Researcher: The target is a glycosyltransferase from Stenotrophomonas, possibly just one domain of it.

Target sequence: MIQIFASVGTQAPFPRLIDYVSQWLSVNSEAVGYAQSGPSSTAPSFGGAAMISMPEFSRRISECDVLVTHAGMGNIIRALEEGVPAVIIPRQHRLGEHVNDHQVDTAAEFSMVPGIFVCSSADEFEVAMRKALAHDRGPAKAGSLEKEKLLQSIRDFLSAG

Starting minibinder, 63 residues: PSEELVREVLEIARRRLRAIVAIPGLSRVNQMIAIYKVLKGLSDRYGVDYNFLEEQQDDLIYN

Modelled complex:
């Protein structure tokens, strides 16, 4: 079974993301989903909870095949650290989903990162899911030397300061 | 948290964020990752709301 984990952060519900996942699961019978659907939300019919513990979040992200997430930095970084392909749906101001378009800007900056697939519509979501499920997680490890040197430089700087 | 604590945390954040954006050769993505880790660390340590700190990000760096 393909394991889909969806997470919308801790600030607000995200019905559009949950709807995209629900519709996708309805036509992809070899997949199962679980969503952390946000405060003041009802549990998704396919399974989920409004809020989950940090240990449960860590377990679900490490075990899933694809993370579907809002464009929050915490979730994006966890996906990169776990090497999990991520489909990112930024909250949009015009849809009343956020006070501004900060998440749109965040998603745009990460759109060229291997393993990150940004979408803003149901049609784009279907394409992003196909790309995420086909994504070969091996290349991220092959490029890790340059990333390790950069991360070490940041760690050295933060320790000195 | 008190207004005094918040002010002190913002000053710490200002110094650290400005240092990050000044690192030569650091990509925008890696800047954003480093900034997140700093702000999250300050939020966890001092109890200042992470989203508040995130909203101050541009002001802390550019003002």
């Amino acid at each position: 079974m393909i394991q889909i984990f969806a997470s919308v952060g801790t600030q607000a519900p995200f019905p559009r993301l949950i709807d995209y996942v629900s519709q996708w699961l309805s036509v992809n019978s070899e997949a199962v989903g679980y969503a952390q659907s946000g405060p003041s939300s009802t549990a998704p019919s396919f399974g989920g909870a409004a809020m989950i513990s940090m240990p449960e979040f860590s377990r679900r992200i490490s075990e899933c095949d694809v993370l579907v997430t809002h464009a929050g930095m915490g979730n994006i970084i966890r996906a990169l650290e776990e090497g999990v392909p991520a489909v990112i749906i930024p909250r949009q101001h015009r849809l009343g989903e956020h006070v501004n378009d900060h998440q749109v800007d965040t998603a745009a900056e990460f759109s060229m990162v291997p393993g990150i697939f940004v979408c803003s519509s149901a049609d784009e979501f279907e394409v992003a899911m196909r790309k995420a499920l086909a994504h070969d997680r091996g290349p991220a490890k092959a490029g890790s030397l340059e990333k390790e040197k950069l991360l070490q430089s940041i760690r050295d700087f933060l320790s000195a300061g | 948290p008190s207004e005094e604590l918040v002010r002190e945390v913002l000053e710490i954040a200002r110094r650290r964020l400005r240092a990050i954006v000044a690192i030569p050769g650091l990509s925008r993505v890696n800047q954003m990752i480093a900034i997140y880790k700093v702000l999250k660390g300050l939020s966890d340590r001092y109890g200042v709301d992470y989203n508040f700190l995130e909203e101050q990000q541009d002001d802390l760096i550019y003002n």

What is the site like?

Modeller: The target's helices present hydrophobic residues, including M73, I77, F110, I154 and F157, alongside acidic E81 and E109. Its loops add polar T10 and Q11. Every structure and outcome here is a model's prediction, not a laboratory measurement.

Researcher: What happens with M32F in the binder's second helix and N51S in its third?

Modeller: This candidate ranks far worse. Originally, M32 lies against the target's M73, T106, E109 and F110, and N51 touches Q11. Now the binder cannot be placed reliably. A rigid ring may fit poorly where flexible methionine sits, but either replacement could be responsible.

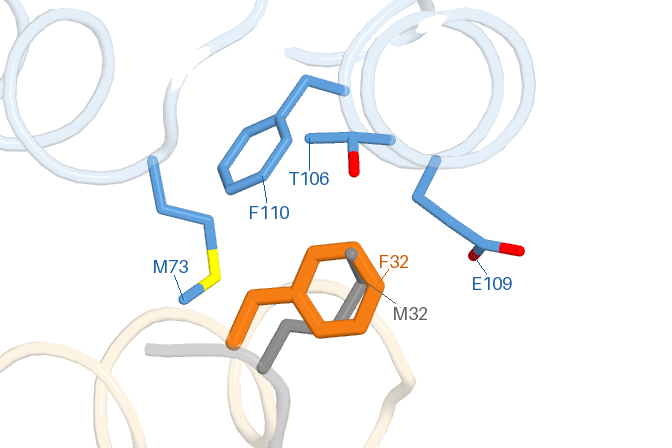
M32F beside target M73, T106, E109 and F110, with the old side chain gray, the new one orange and target residues blue. Dashes in these pictures mark polar contacts in a single prediction; the text goes by what most predictions agree on, which may be fewer bonds.

Researcher: And M32H with Y36V, both in the second helix?

Modeller: It is far inferior by the score, with no dependable binding arrangement. Histidine is more polar than M32, and valine probably cannot cover the target's M73, G74 and I77 as Y36 does. Their effects cannot be separated.

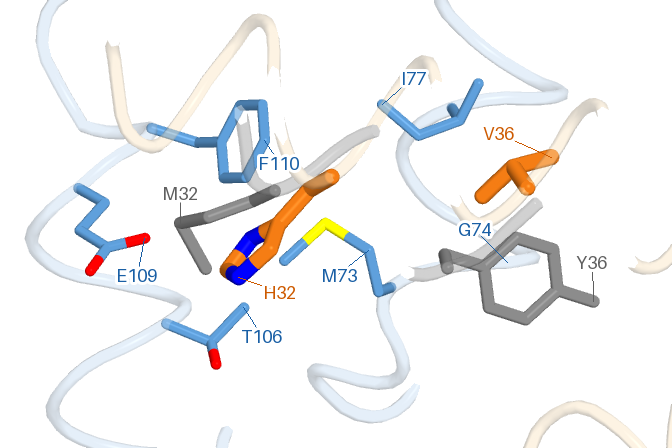
M32H and Y36V near target M73, G74, I77, T106, E109 and F110.

Researcher: What about L26H, in the loop before that helix, with R28M?

Modeller: The pair ranks far worse, and the binder's placement becomes uncertain. L26 normally rests on the target's I154, and R28 on E109. Histidine may be too polar for the first contact, while methionine removes a positive charge from the second.

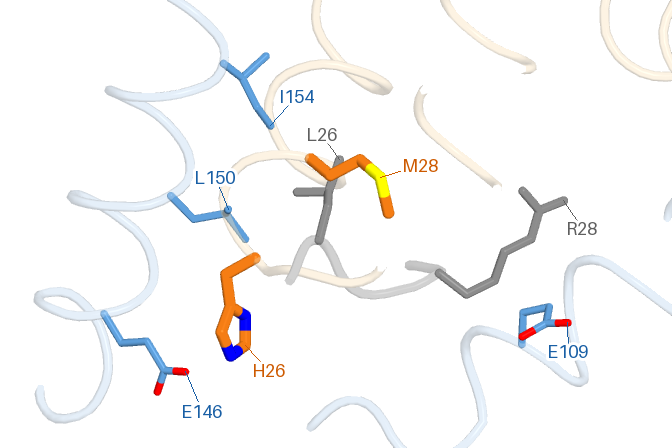
L26H and R28M laid onto the earlier pose, near target E109, E146, L150 and I154.

Researcher: And R28M alone?

Modeller: That ranks worse, though less severely. Methionine still touches the target's E109, so the missing charge attraction is a plausible cause. The comparison suggests L26H adds its own penalty in the pair.

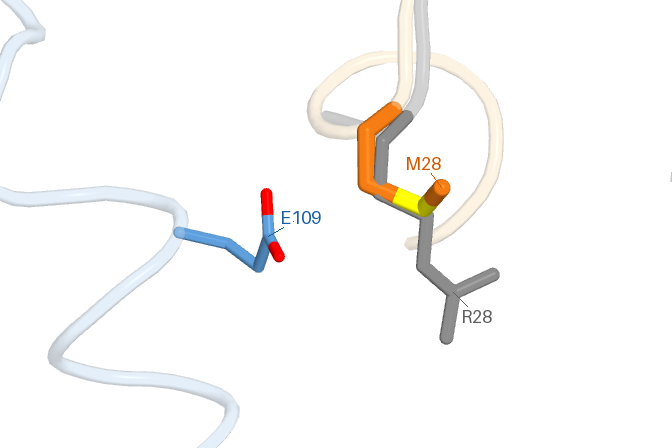
R28M beside target E109.

Researcher: How do A19I in the first helix and V38W in the second fare?

Modeller: They rank worse together. A19 sits against the target's F157, whereas isoleucine only grazes F157 and L158. V38 brushes L158, but tryptophan finds no lasting partner, and the binder's A34 loses the target's I154. The added bulk may push these surfaces apart.

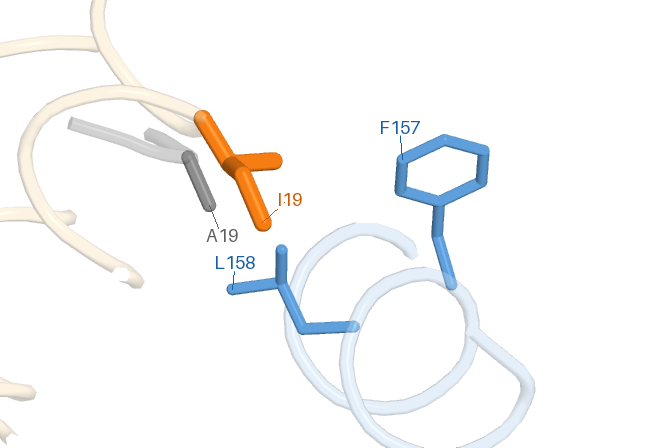
A19I near target F157 and L158.

Researcher: What of V29H, early in the second helix, with N51S?

Modeller: By the score, this is far inferior. V29's hydrophobic contact with the target's F110 and V113 and N51's contact with Q11 give way to an unresolved interface. Both candidates containing N51S fall sharply, but neither isolates it.

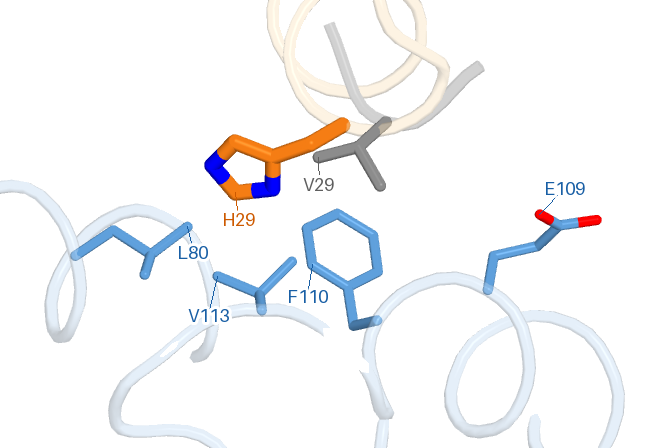
V29H laid onto the earlier pose, near target L80, E109, F110 and V113.

Researcher: And R28A with I33M, in the same helix?

Modeller: This one ranks far worse. Alanine still touches the target's E109, without arginine's charge. I33 spans the target's I77 and F110, but methionine keeps only I77, and the binder's V29 loses V113. Weaker charge attraction and looser packing may both contribute.

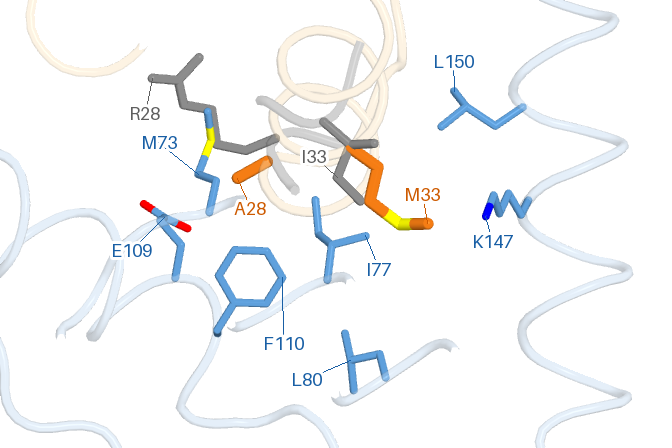
R28A and I33M near target I77, E109 and F110.

Researcher: What does M32R do by itself?

Modeller: It ranks worse. Arginine keeps methionine's contacts with the target's M73, E109 and F110, hydrogen-bonds to H102 and T106, and forms a salt bridge with E109. However, the binder's K37 loses its salt bridge to E81. The new bonds may not repay the cost of burying a charge.

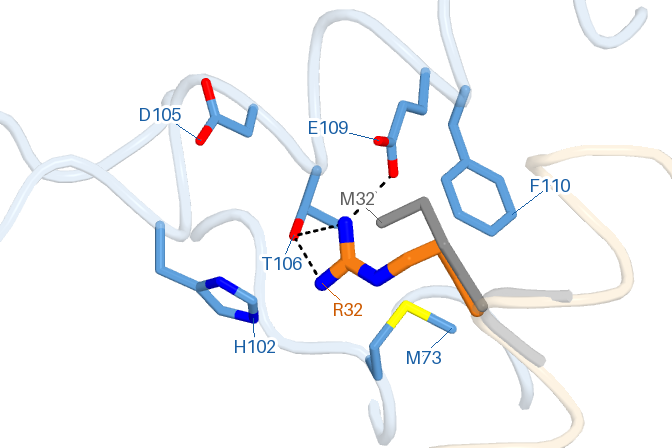
M32R among target M73, H102, T106, E109 and F110.

Researcher: How about A19R with K37Y, in the second helix?

Modeller: This candidate ranks better and becomes the running best, carrying both replacements forward. Tyrosine trades lysine's salt bridge with the target's E81 for a hydrogen bond, while its ring meets I77 and L151. That suits a partly polar, partly hydrophobic patch. R19 only skims F157, L158 and G161, so tyrosine seems the likelier contributor, though it is not isolated.

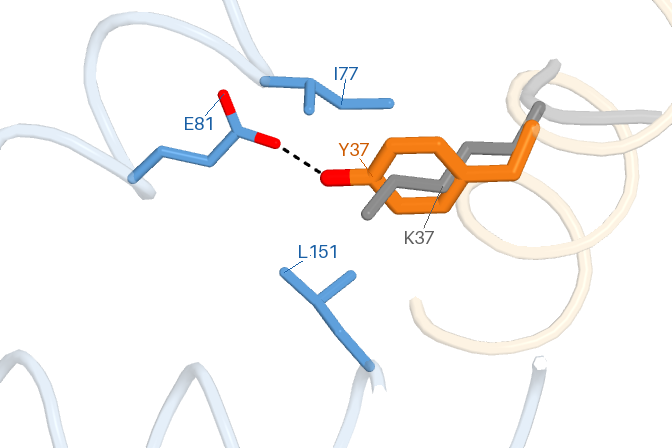
K37Y beside target I77, E81 and L151.

Researcher: What does I33F do on that background?

Modeller: It is inferior by the score. Isoleucine touches the target's I77 and F110, whereas phenylalanine keeps I77 and swaps F110 for L80 and L150. The binder's Y37 loses I77. Despite new contacts elsewhere, the ring may disturb its neighbours' fit.

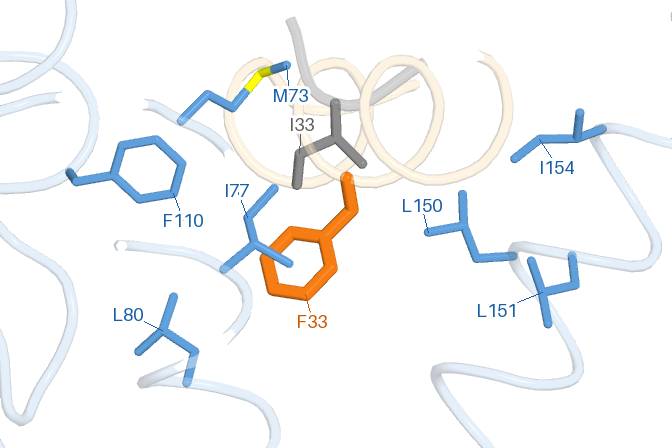
I33F among target I77, L80, F110 and L150.

Researcher: And Y36K?

Modeller: Alone, it ranks far worse, leaving no trustworthy placement. Tyrosine lies across the target's M73, G74 and I77. Glycine's lack of a side chain lets a flat ring approach closely, and a thin, charged lysine is probably a poor substitute.

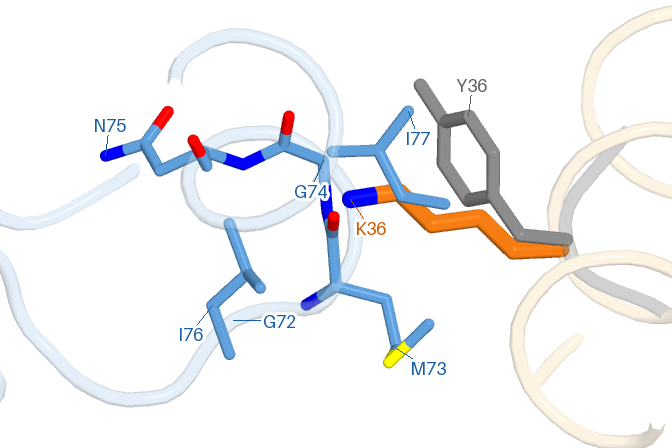
Y36K laid onto the earlier pose, near target M73, G74 and I77.

Researcher: What about N51D, in the third helix?

Modeller: It is superior by the score and joins the running best. Asparagine simply touches the target's Q11. Aspartate keeps that contact and hydrogen-bonds to both the side chain and backbone of T10. The binder's D49 also gains bonds to T10 and Q11. Carboxylates are good hydrogen-bond acceptors, which probably suits this loop.

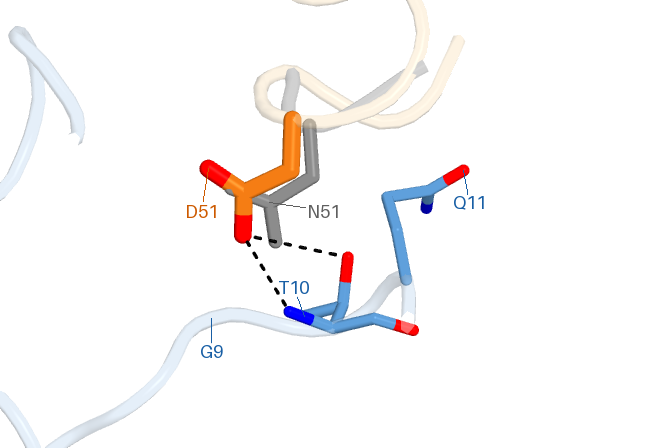
N51D near target G9, T10 and Q11, with the old binder laid onto the new pose.

Researcher: And I33E with Y37I?

Modeller: They rank about the same, so the running best stands. Glutamate keeps isoleucine's contact with the target's I77 and adds a salt bridge to K147. I37 lacks tyrosine's bond to E81 but keeps L151 and reaches R155. Gains and losses may cancel.

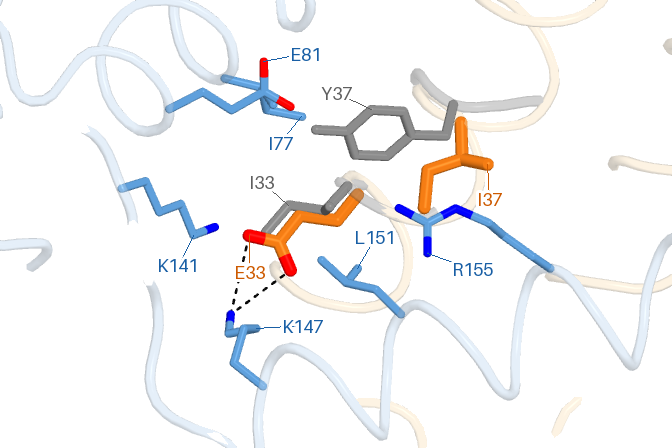
I33E and Y37I near target I77, E81, K147, L151 and R155.

Researcher: What happens with D49G, in the loop before the third helix?

Modeller: The candidate ranks worse. Aspartate's hydrogen bonds to the target's T10 and Q11 disappear, and glycine makes no persistent contact. Those bonds probably matter, though glycine may also loosen the loop.

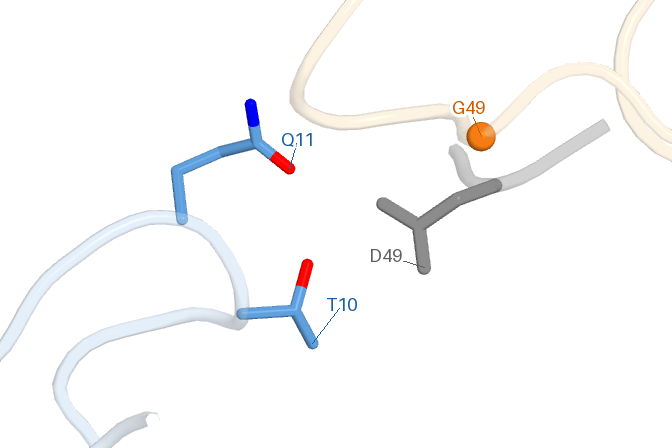
D49G beside target T10 and Q11.

Researcher: And R19A with N30D, at the start of the second helix?

Modeller: The ranking is essentially unchanged, and neither is kept. In the running best, R19 touches the target's L158 and hydrogen-bonds to its backbone, while alanine just brushes it. Aspartate meets L150 as asparagine does. R19 therefore looks dispensable, unless N30D compensates.

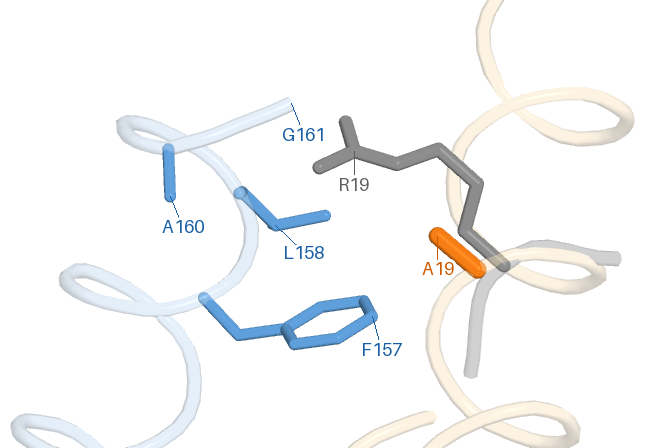
R19A near target F157, L158, A160 and G161.

Researcher: What does V29R do?

Modeller: It ranks better and is carried forward. Like valine, arginine rests on the target's F110, but it also hydrogen-bonds to the backbone of E109. Its long stem and polar tip seem to suit both jobs. The binder's M32 exchanges F110 for D105, and its E55 and D58 gain bonds to the target's H98 and N100, which may also help.

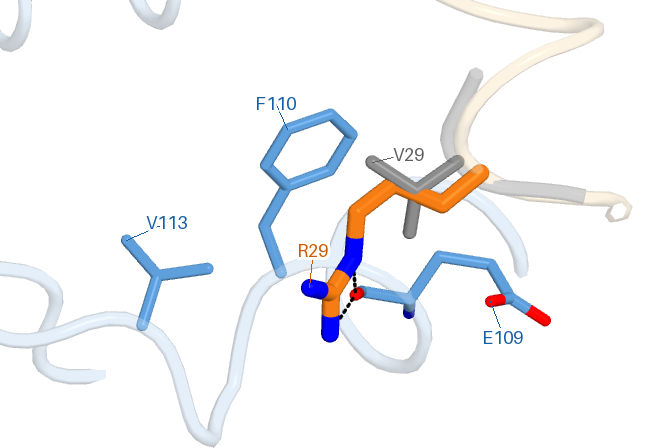
V29R beside target E109, F110 and V113.

Researcher: Which design is best overall?

Modeller: The one carrying A19R, V29R, K37Y and N51D. It ranks far better than the start, with a confidently predicted interface.

Final sequence: PSEELVREVLEIARRRLRRIVAIPGLSRRNQMIAIYYVLKGLSDRYGVDYDFLEEQQDDLIYN

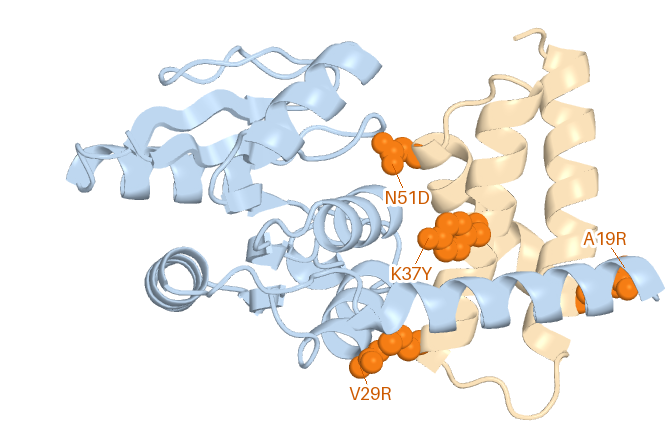
The final complex, with the target pale blue, the binder pale orange and side chains differing from the start as orange spheres.

Researcher: So what does this target want from a binder?

Modeller: The predictions favor a core on the binder's second helix: flexible, uncharged M32 against the target's M73 and T106, aromatic Y36 over G74 and I77, and I33 near F110. Around it, they favor arginine at 28 and 29 beside the target's E109, and a side chain at 37, such as tyrosine, that can pack against L151. They also favor the acceptors D49 and D51 facing the target's T10 and Q11.

They disfavor lysine at 36, arginine at 32, phenylalanine at 33, removing R28's charge or D49's side chain, and probably histidine at 26. Positions 19 and 30 appear more forgiving. Extra contacts alone do not ensure stronger predicted binding, especially when existing ones are lost.